A histidine sits on a strand of the target, a DUF306 domain-containing protein from Gammaproteobacteria, near an exposed tyrosine and phenylalanine. Loops carrying charged residues flank this aromatic patch, and a 71-residue helical minibinder was modelled across it.

The target sequence: MRGLLLLAAIGAALTGCAGDSVKLKQDHSYVVEWIGERPLMDYAHLTVTLGADGRAYGNGGCNHWFAPYTVDGDSLSFGKIGSTRKLCAEALMEQEHRFFQALQGVQRWDISPIEQTRFWPAEGKPIRLWLEEG

The starting binder: GLFDDDFLEMVIDWFKEGNEKNPINFGKYFIRNSDREERREFVREVLEYMEERGIESPIAAKVLSEVLKSL

Co-folded model of the target and the binder:
Amino acid sequence: MRGLLLLAAIGAALTGCAGDSVKLKQDHSYVVEWIGERPLMDYAHLTVTLGADGRAYGNGGCNHWFAPYTVDGDSLSFGKIGSTRKLCAEALMEQEHRFFQALQGVQRWDISPIEQTRFWPAEGKPIRLWLEEG
Amino acid sequence: GLFDDDFLEMVIDWFKEGNEKNPINFGKYFIRNSDREERREFVREVLEYMEERGIESPIAAKVLSEVLKSL
Repeated sequence: MRGLLLLAAIGAALTGCAGDSVKLKQDHSYVVEWIGERPLMDYAHLTVTLGADGRAYGNGGCNHWFAPYTVDGDSLSFGKIGSTRKLCAEALMEQEHRFFQALQGVQRWDISPIEQTRFWPAEGKPIRLWLEEG
Repeated sequence: GLFDDDFLEMVIDWFKEGNEKNPINFGKYFIRNSDREERREFVREVLEYMEERGIESPIAAKVLSEVLKSL
């Protein structure tokens, strides 16, 4: 006697909606909004550019910075941060130091539901960035 | 100087790679995000670093020329 088991569970998981075009961009400038639990001080301009050659650079608020970086899927890491040696106001220099320390702790990236780029440490709050329109 | 050796070494590594896209992009960033004193010191310190180490690069000449033109 015939046993016809039609298990046609075609679960078409329709992924790839409105978020498909939002990715971590190389050779574009990102502007920092938050470093972990702290927003930037007023008028500070901190940036990250991920060079396609594996070198990142930008503005730390006072100094220009650079570091090697790697990205593989959602994994992201920065090497030793080098920078210029300008002296600025103490509060700005302290924020810059926190930014460099936060960059060195980054282990992954993602995109938030509002399409903000986030660089995550192993534990704690991320660096939050927006693609700079330019 | 204004630039530490780690910074200069990274910039020089760009100049030695034979692909000018990334060094040119950094040059554009730097011109946009620096004052005249920083740009003058960049050219001087990079040239000194290269001379001390016997480094020559057509890419470096191109980037430094663009920074100089921005003064």

Nothing here was measured: the structures are predictions, and every verdict on binding was inferred from them.

At the start, the binder's first two helices covered target Y57, H64 and F66, while its N-terminal loop ran alongside target T84, R85 and K86. Each step modified the running best, and only improvements were carried forward.

## Step 1: E38I

E38I, in the binder's third helix, underperformed the starting design in silico by a wide margin. The glutamate had made a hydrogen bond to target H64 and a salt bridge with target K86. Isoleucine can form neither, which may explain the drop, although the variant could not be placed reliably enough to read its contacts.

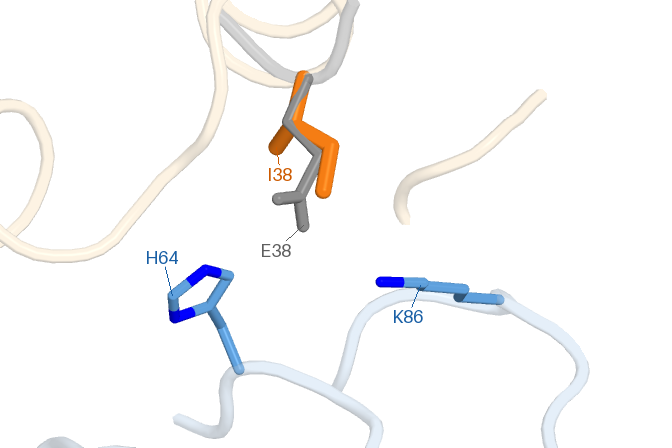
E38I beside target H64 and K86, with the old side chain in gray, the new one in orange and target residues in blue. Only one of the repeated predictions is pictured each time, with dashes for its possible hydrogen bonds; the text counts only contacts that most of the models share.

## Step 2: M10N

In the first helix, M10N far outperformed the starting design in silico and became the running best. Methionine had rested against target R55 and F66. Asparagine kept the F66 contact and added a hydrogen bond to the backbone of target K80, while binder D4 formed new hydrogen bonds with the backbone of target S83. A short polar side chain may suit this edge of the patch, where the target's main chain is available for bonding.

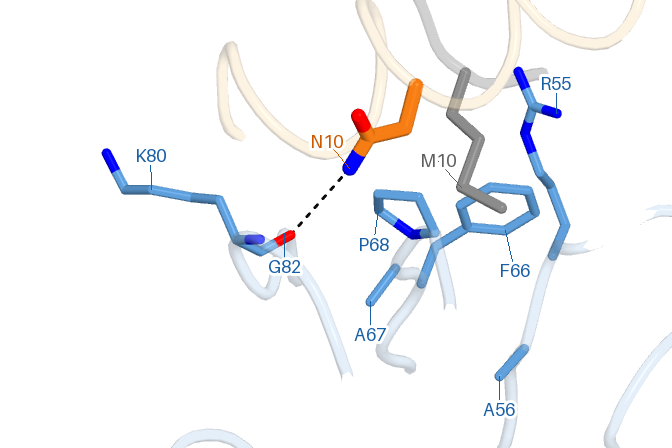
M10N among target residues including R55, F66, P68 and K80.

## Step 3: D4S

The loop substitution D4S underperformed the running best in silico. Serine preserved the hydrogen bonds to target S83 but lost aspartate's close fit against target G82 and S83, suggesting that the fit mattered as well.

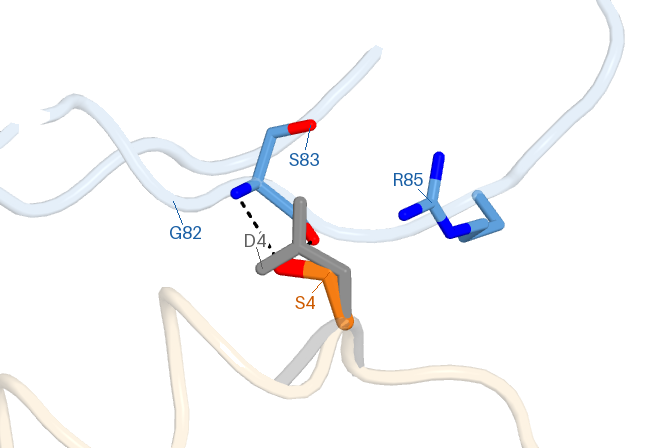
D4S next to target G82, S83 and R85.

## Step 4: N22Q

With N22Q in the second helix, the design outperformed the running best in silico and replaced it. Asparagine had touched only target D53. Glutamine, one methylene longer, also reached target G51 and D27, donating a hydrogen bond to the latter. That extra reach plausibly accounts for the gain.

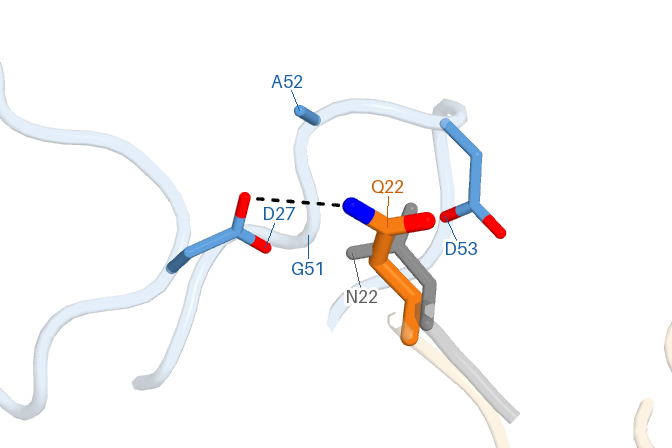
N22Q with target D27, G51, A52 and D53.

## Step 5: Q22Y

Q22Y came out about level with the running best in silico and was not kept. Tyrosine gave up the hydrogen bond to target D27 and lay against target A52 and D53, where its broad ring may have compensated.

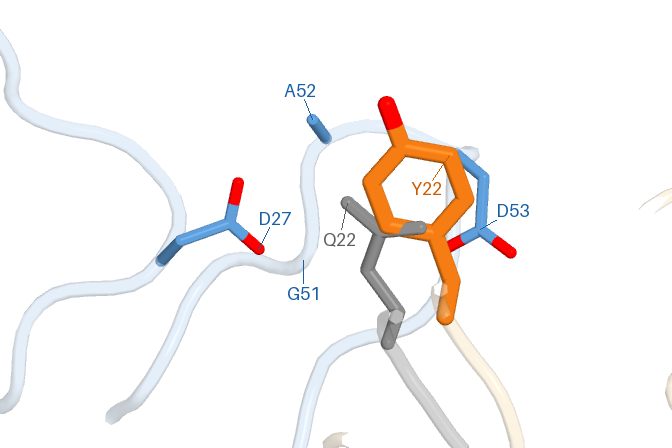
Q22Y near target D27, G51, A52 and D53.

## Step 6: V11Y

Back in the first helix, V11Y made no clear difference in silico, so valine stayed. Both side chains leaned on target F66, and the larger ring found no additional partner.

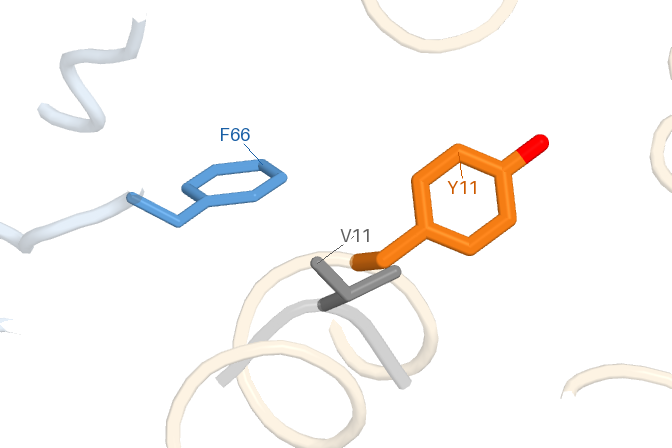
V11Y beside target F66.

## Step 7: Q22E

Q22E roughly matched the running best in silico and was set aside. Glutamate lost the hydrogen bond to target D27 and brought a negative charge close to both D27 and D53. It also lay against target A52 and D53 and bonded to the A52 backbone, perhaps offsetting the repulsion.

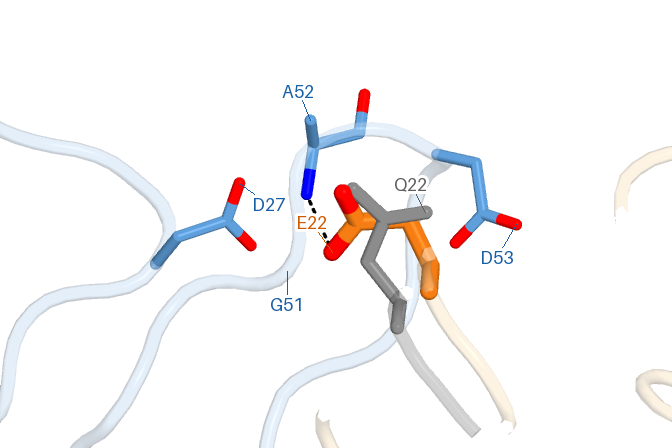
Q22E with target D27, G51, A52 and D53.

## Step 8: Y29I

Y29I, in the second helix, underperformed in silico. Tyrosine had spanned target Y57, G58 and H64, hydrogen bonding to H64 and to the backbone of G58 and N59. Isoleucine, shorter and without a polar tip, touched only Y57. Lost coverage is a possible cause, though steps 5 and 7 had shed some of these contacts at no evident cost.

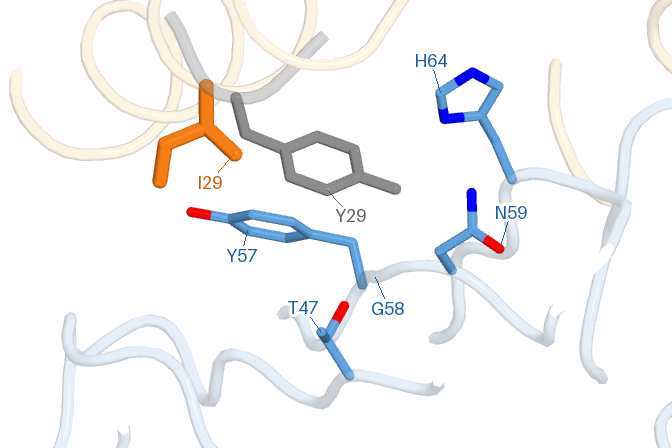
Y29I among target residues including Y57, G58, N59 and H64.

## Step 9: F3P/E17D

Together, the loop substitutions F3P/E17D heavily underperformed in silico. Proline still touched target T84 but, having no backbone NH, lacked the hydrogen bond that phenylalanine had made to target R85. Binder G1 and L2 lost contacts too. Aspartate kept glutamate's salt bridge with target R55, so the disturbed N-terminus is the likelier cause, but the pair cannot settle that.

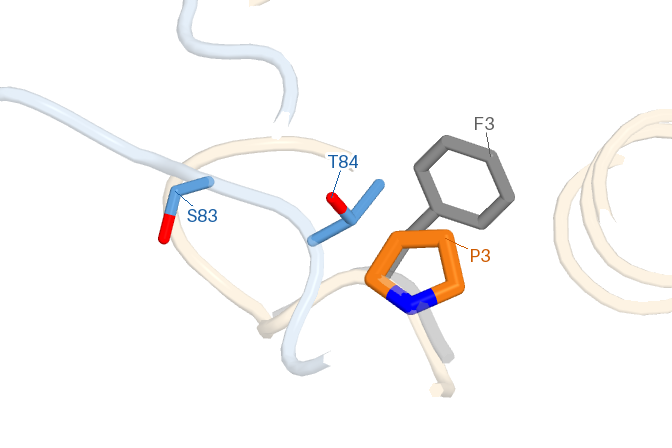
F3P next to target S83 and T84.

## Step 10: E38Q

E38Q also underperformed the running best in silico by a large margin. Glutamine has nearly the shape of glutamate but no charge. It lost the salt bridge with target K86 and the hydrogen bond to target H64, only grazing H64 and T84. This points to the carboxylate as the useful feature.

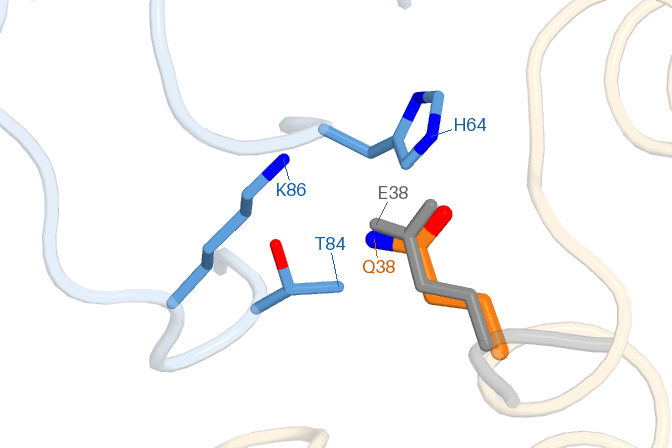
E38Q with target H64, T84 and K86.

## Step 11: E38L

At the same position, E38L underperformed in silico, though less severely. Leucine traded the polar links to target H64 and K86 for contact with target T84, and binder S34 picked up a hydrogen bond to H64. These may have partly made up for the missing charge.

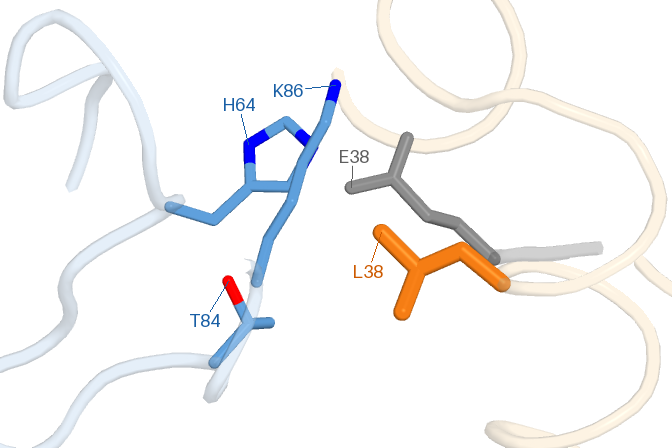
E38L with target H64, T84 and K86.

## Step 12: F26T

The second-helix substitution F26T underperformed in silico. Like phenylalanine, threonine touched target Y57 and F66, and it added a hydrogen bond to target D53, while binder Q22 lost its bond to target D27. A small side chain probably fills the space between two aromatic residues less well than a ring does.

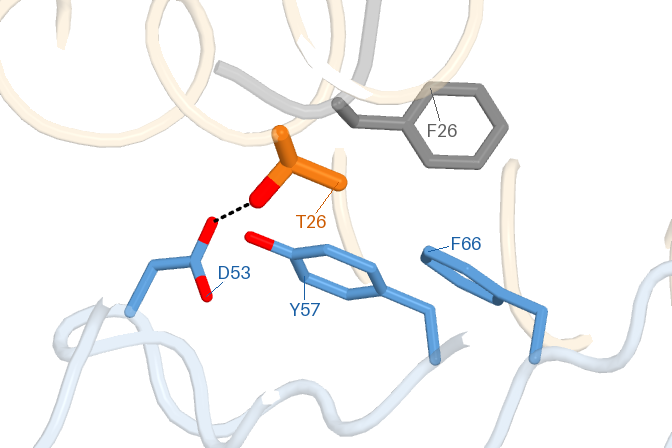
F26T near target D53, Y57 and F66.

## Step 13: N33F

N33F left performance essentially unchanged in silico and was not adopted. This second-helix position bonded to target H64 through its backbone, which worked with either side chain.

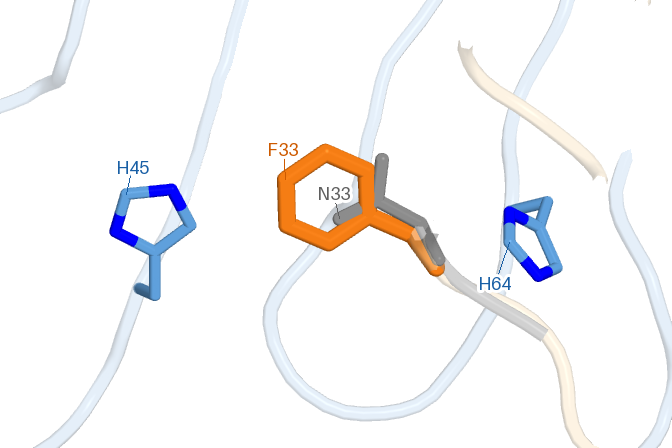
N33F beside target H45 and H64.

## Step 14: F3K

With F3K, the design sharply underperformed in silico. Phenylalanine had rested on target T84 and made a backbone hydrogen bond to target R85, whereas lysine found no lasting partner. Binder G1 and L2 also lost their bonds to R85. As in step 9, replacing the ring seemed to loosen the whole N-terminal segment, and a positive charge may be unwelcome near target R85 and K86.

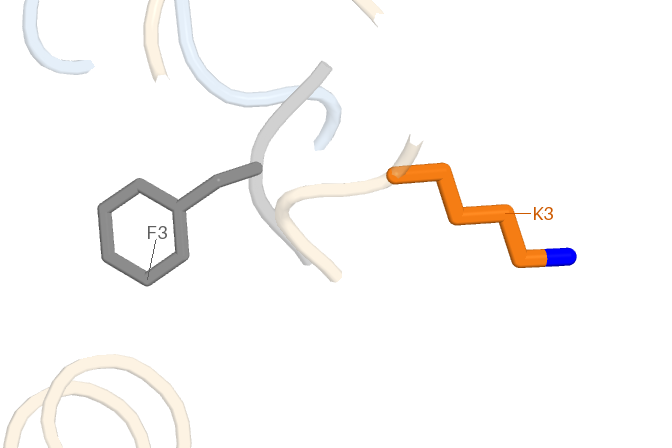
F3K, with the old binder laid onto the new pose and no target residue close enough to draw.

## Step 15: F26M

F26M underperformed the running best in silico. Methionine held on to target Y57 but not F66, and nearby binder Y29 lost contact with target H64. Taken with F26T, this suggests that the position needs the shape of a ring as well as hydrophobicity.

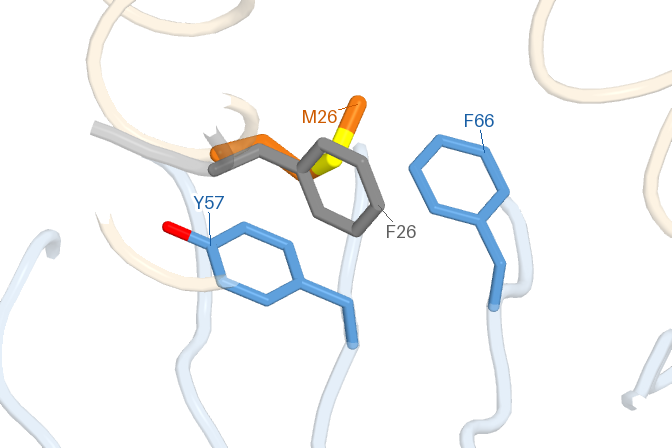
F26M with target Y57 and F66.

## Step 16: L2F/Q22N

The combination L2F/Q22N greatly underperformed in silico. Phenylalanine retained leucine's contacts with target T84 and R85 and added target K86, but binder G1 and F3 lost their bonds to R85. Asparagine reversed step 4, withdrawing from target D27 and G51. That reversal probably contributed, while the effect of L2F alone remained unknown.

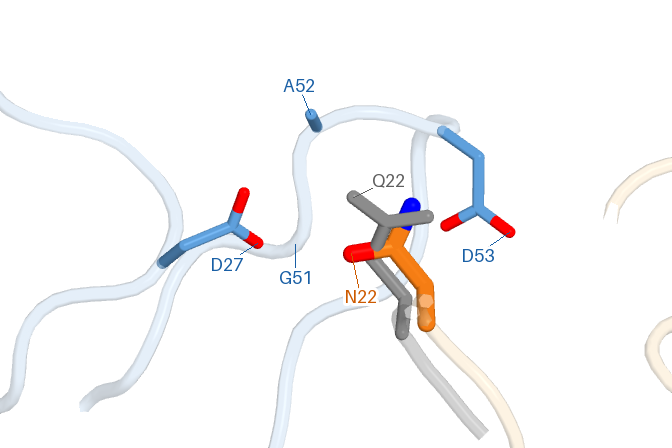
Q22N near target D27, G51, A52 and D53.

## Step 17: D13K/E17W

D13K/E17W, in the first helix and the following loop, underperformed in silico. Binder E17 had formed a salt bridge with target R55, which binder D13 had only brushed. Neither replacement held a contact with the target. Removing acidic residues near an arginine is a plausible cost, though the two effects cannot be separated.

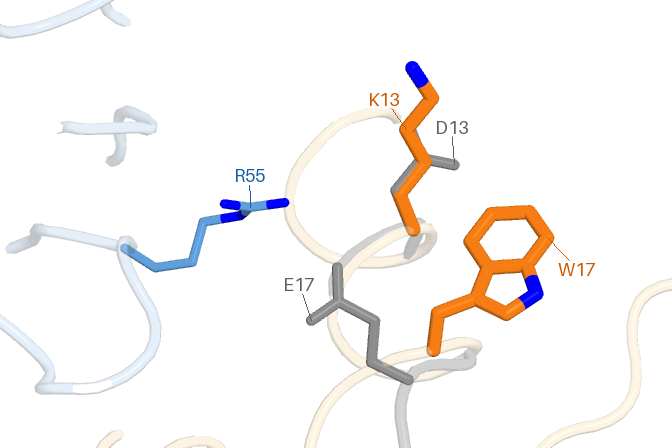
D13K/E17W beside target R55.

## Step 18: N25K/F26Y

In the second helix, N25K/F26Y outperformed the running best in silico and was carried forward. Asparagine had only skimmed target Y57, whereas lysine formed a salt bridge with target D27. Tyrosine preserved phenylalanine's aromatic contacts with target Y57 and F66, although binder Y29 let go of target G58. The new charge pair is an appealing explanation, but neither substitution was tested alone.

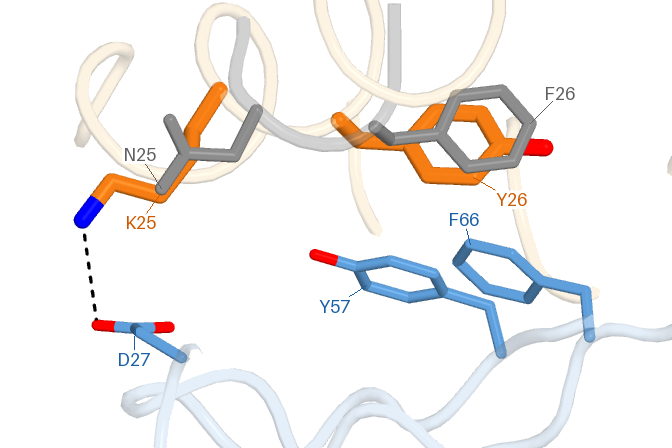
N25K/F26Y with target D27, Y57 and F66.

## Step 19: G1P

G1P performed on a par with the new running best in silico, and glycine stayed. Either residue at the binder's N-terminus made a backbone hydrogen bond to target R85.

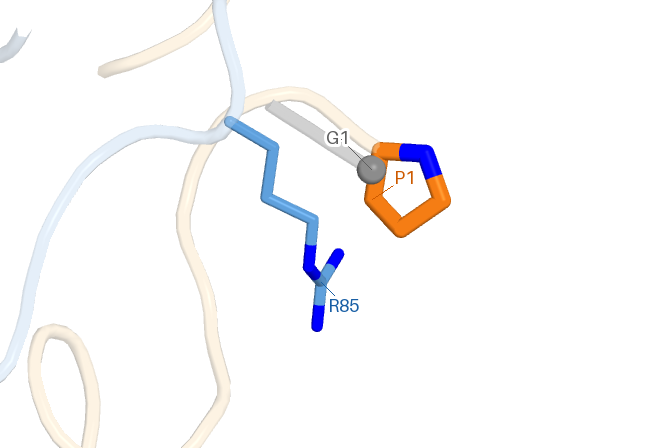
G1P next to target R85.

## What the target wants from a binder

The best design overall carried M10N/N22Q/N25K/F26Y. It far outperformed the start in silico, and its interface was predicted with confidence.

Its sequence: GLFDDDFLENVIDWFKEGNEKQPIKYGKYFIRNSDREERREFVREVLEYMEERGIESPIAAKVLSEVLKSL

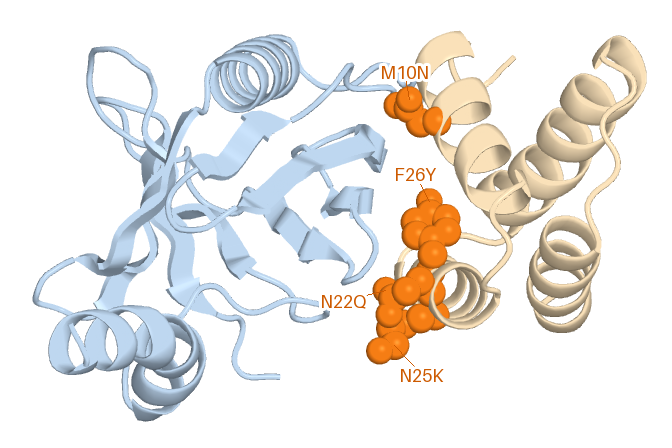
The final complex, with the target in pale blue, the binder in pale orange and side chains that differ from the start as orange spheres.

The predictions favor an aromatic center over target Y57, H64 and F66. Binder position 26 did best with a ring, and position 29 preferred tyrosine to isoleucine, although its final contacts do not explain why. Binder F7, W14 and F30 also covered this patch but were never varied.

Around that center, the predictions favor well-matched polar side chains on the binder: glutamate at 38 for target H64 and K86, asparagine at 10 for the target's exposed backbone, and something longer than asparagine at 22. An acid at 17 facing target R55 and a lysine at 25 facing target D27 also look useful, on the evidence of paired substitutions only. Along the target loop from G82 to R85, binder F3 and D4 are worth keeping.

The changes to avoid, by these predictions, are neutralizing binder position 38, putting proline or lysine at 3, and removing the rings at 26 or 29. Extra bulk at binder positions 1, 11 and 33 was tolerated but brought no computed gain.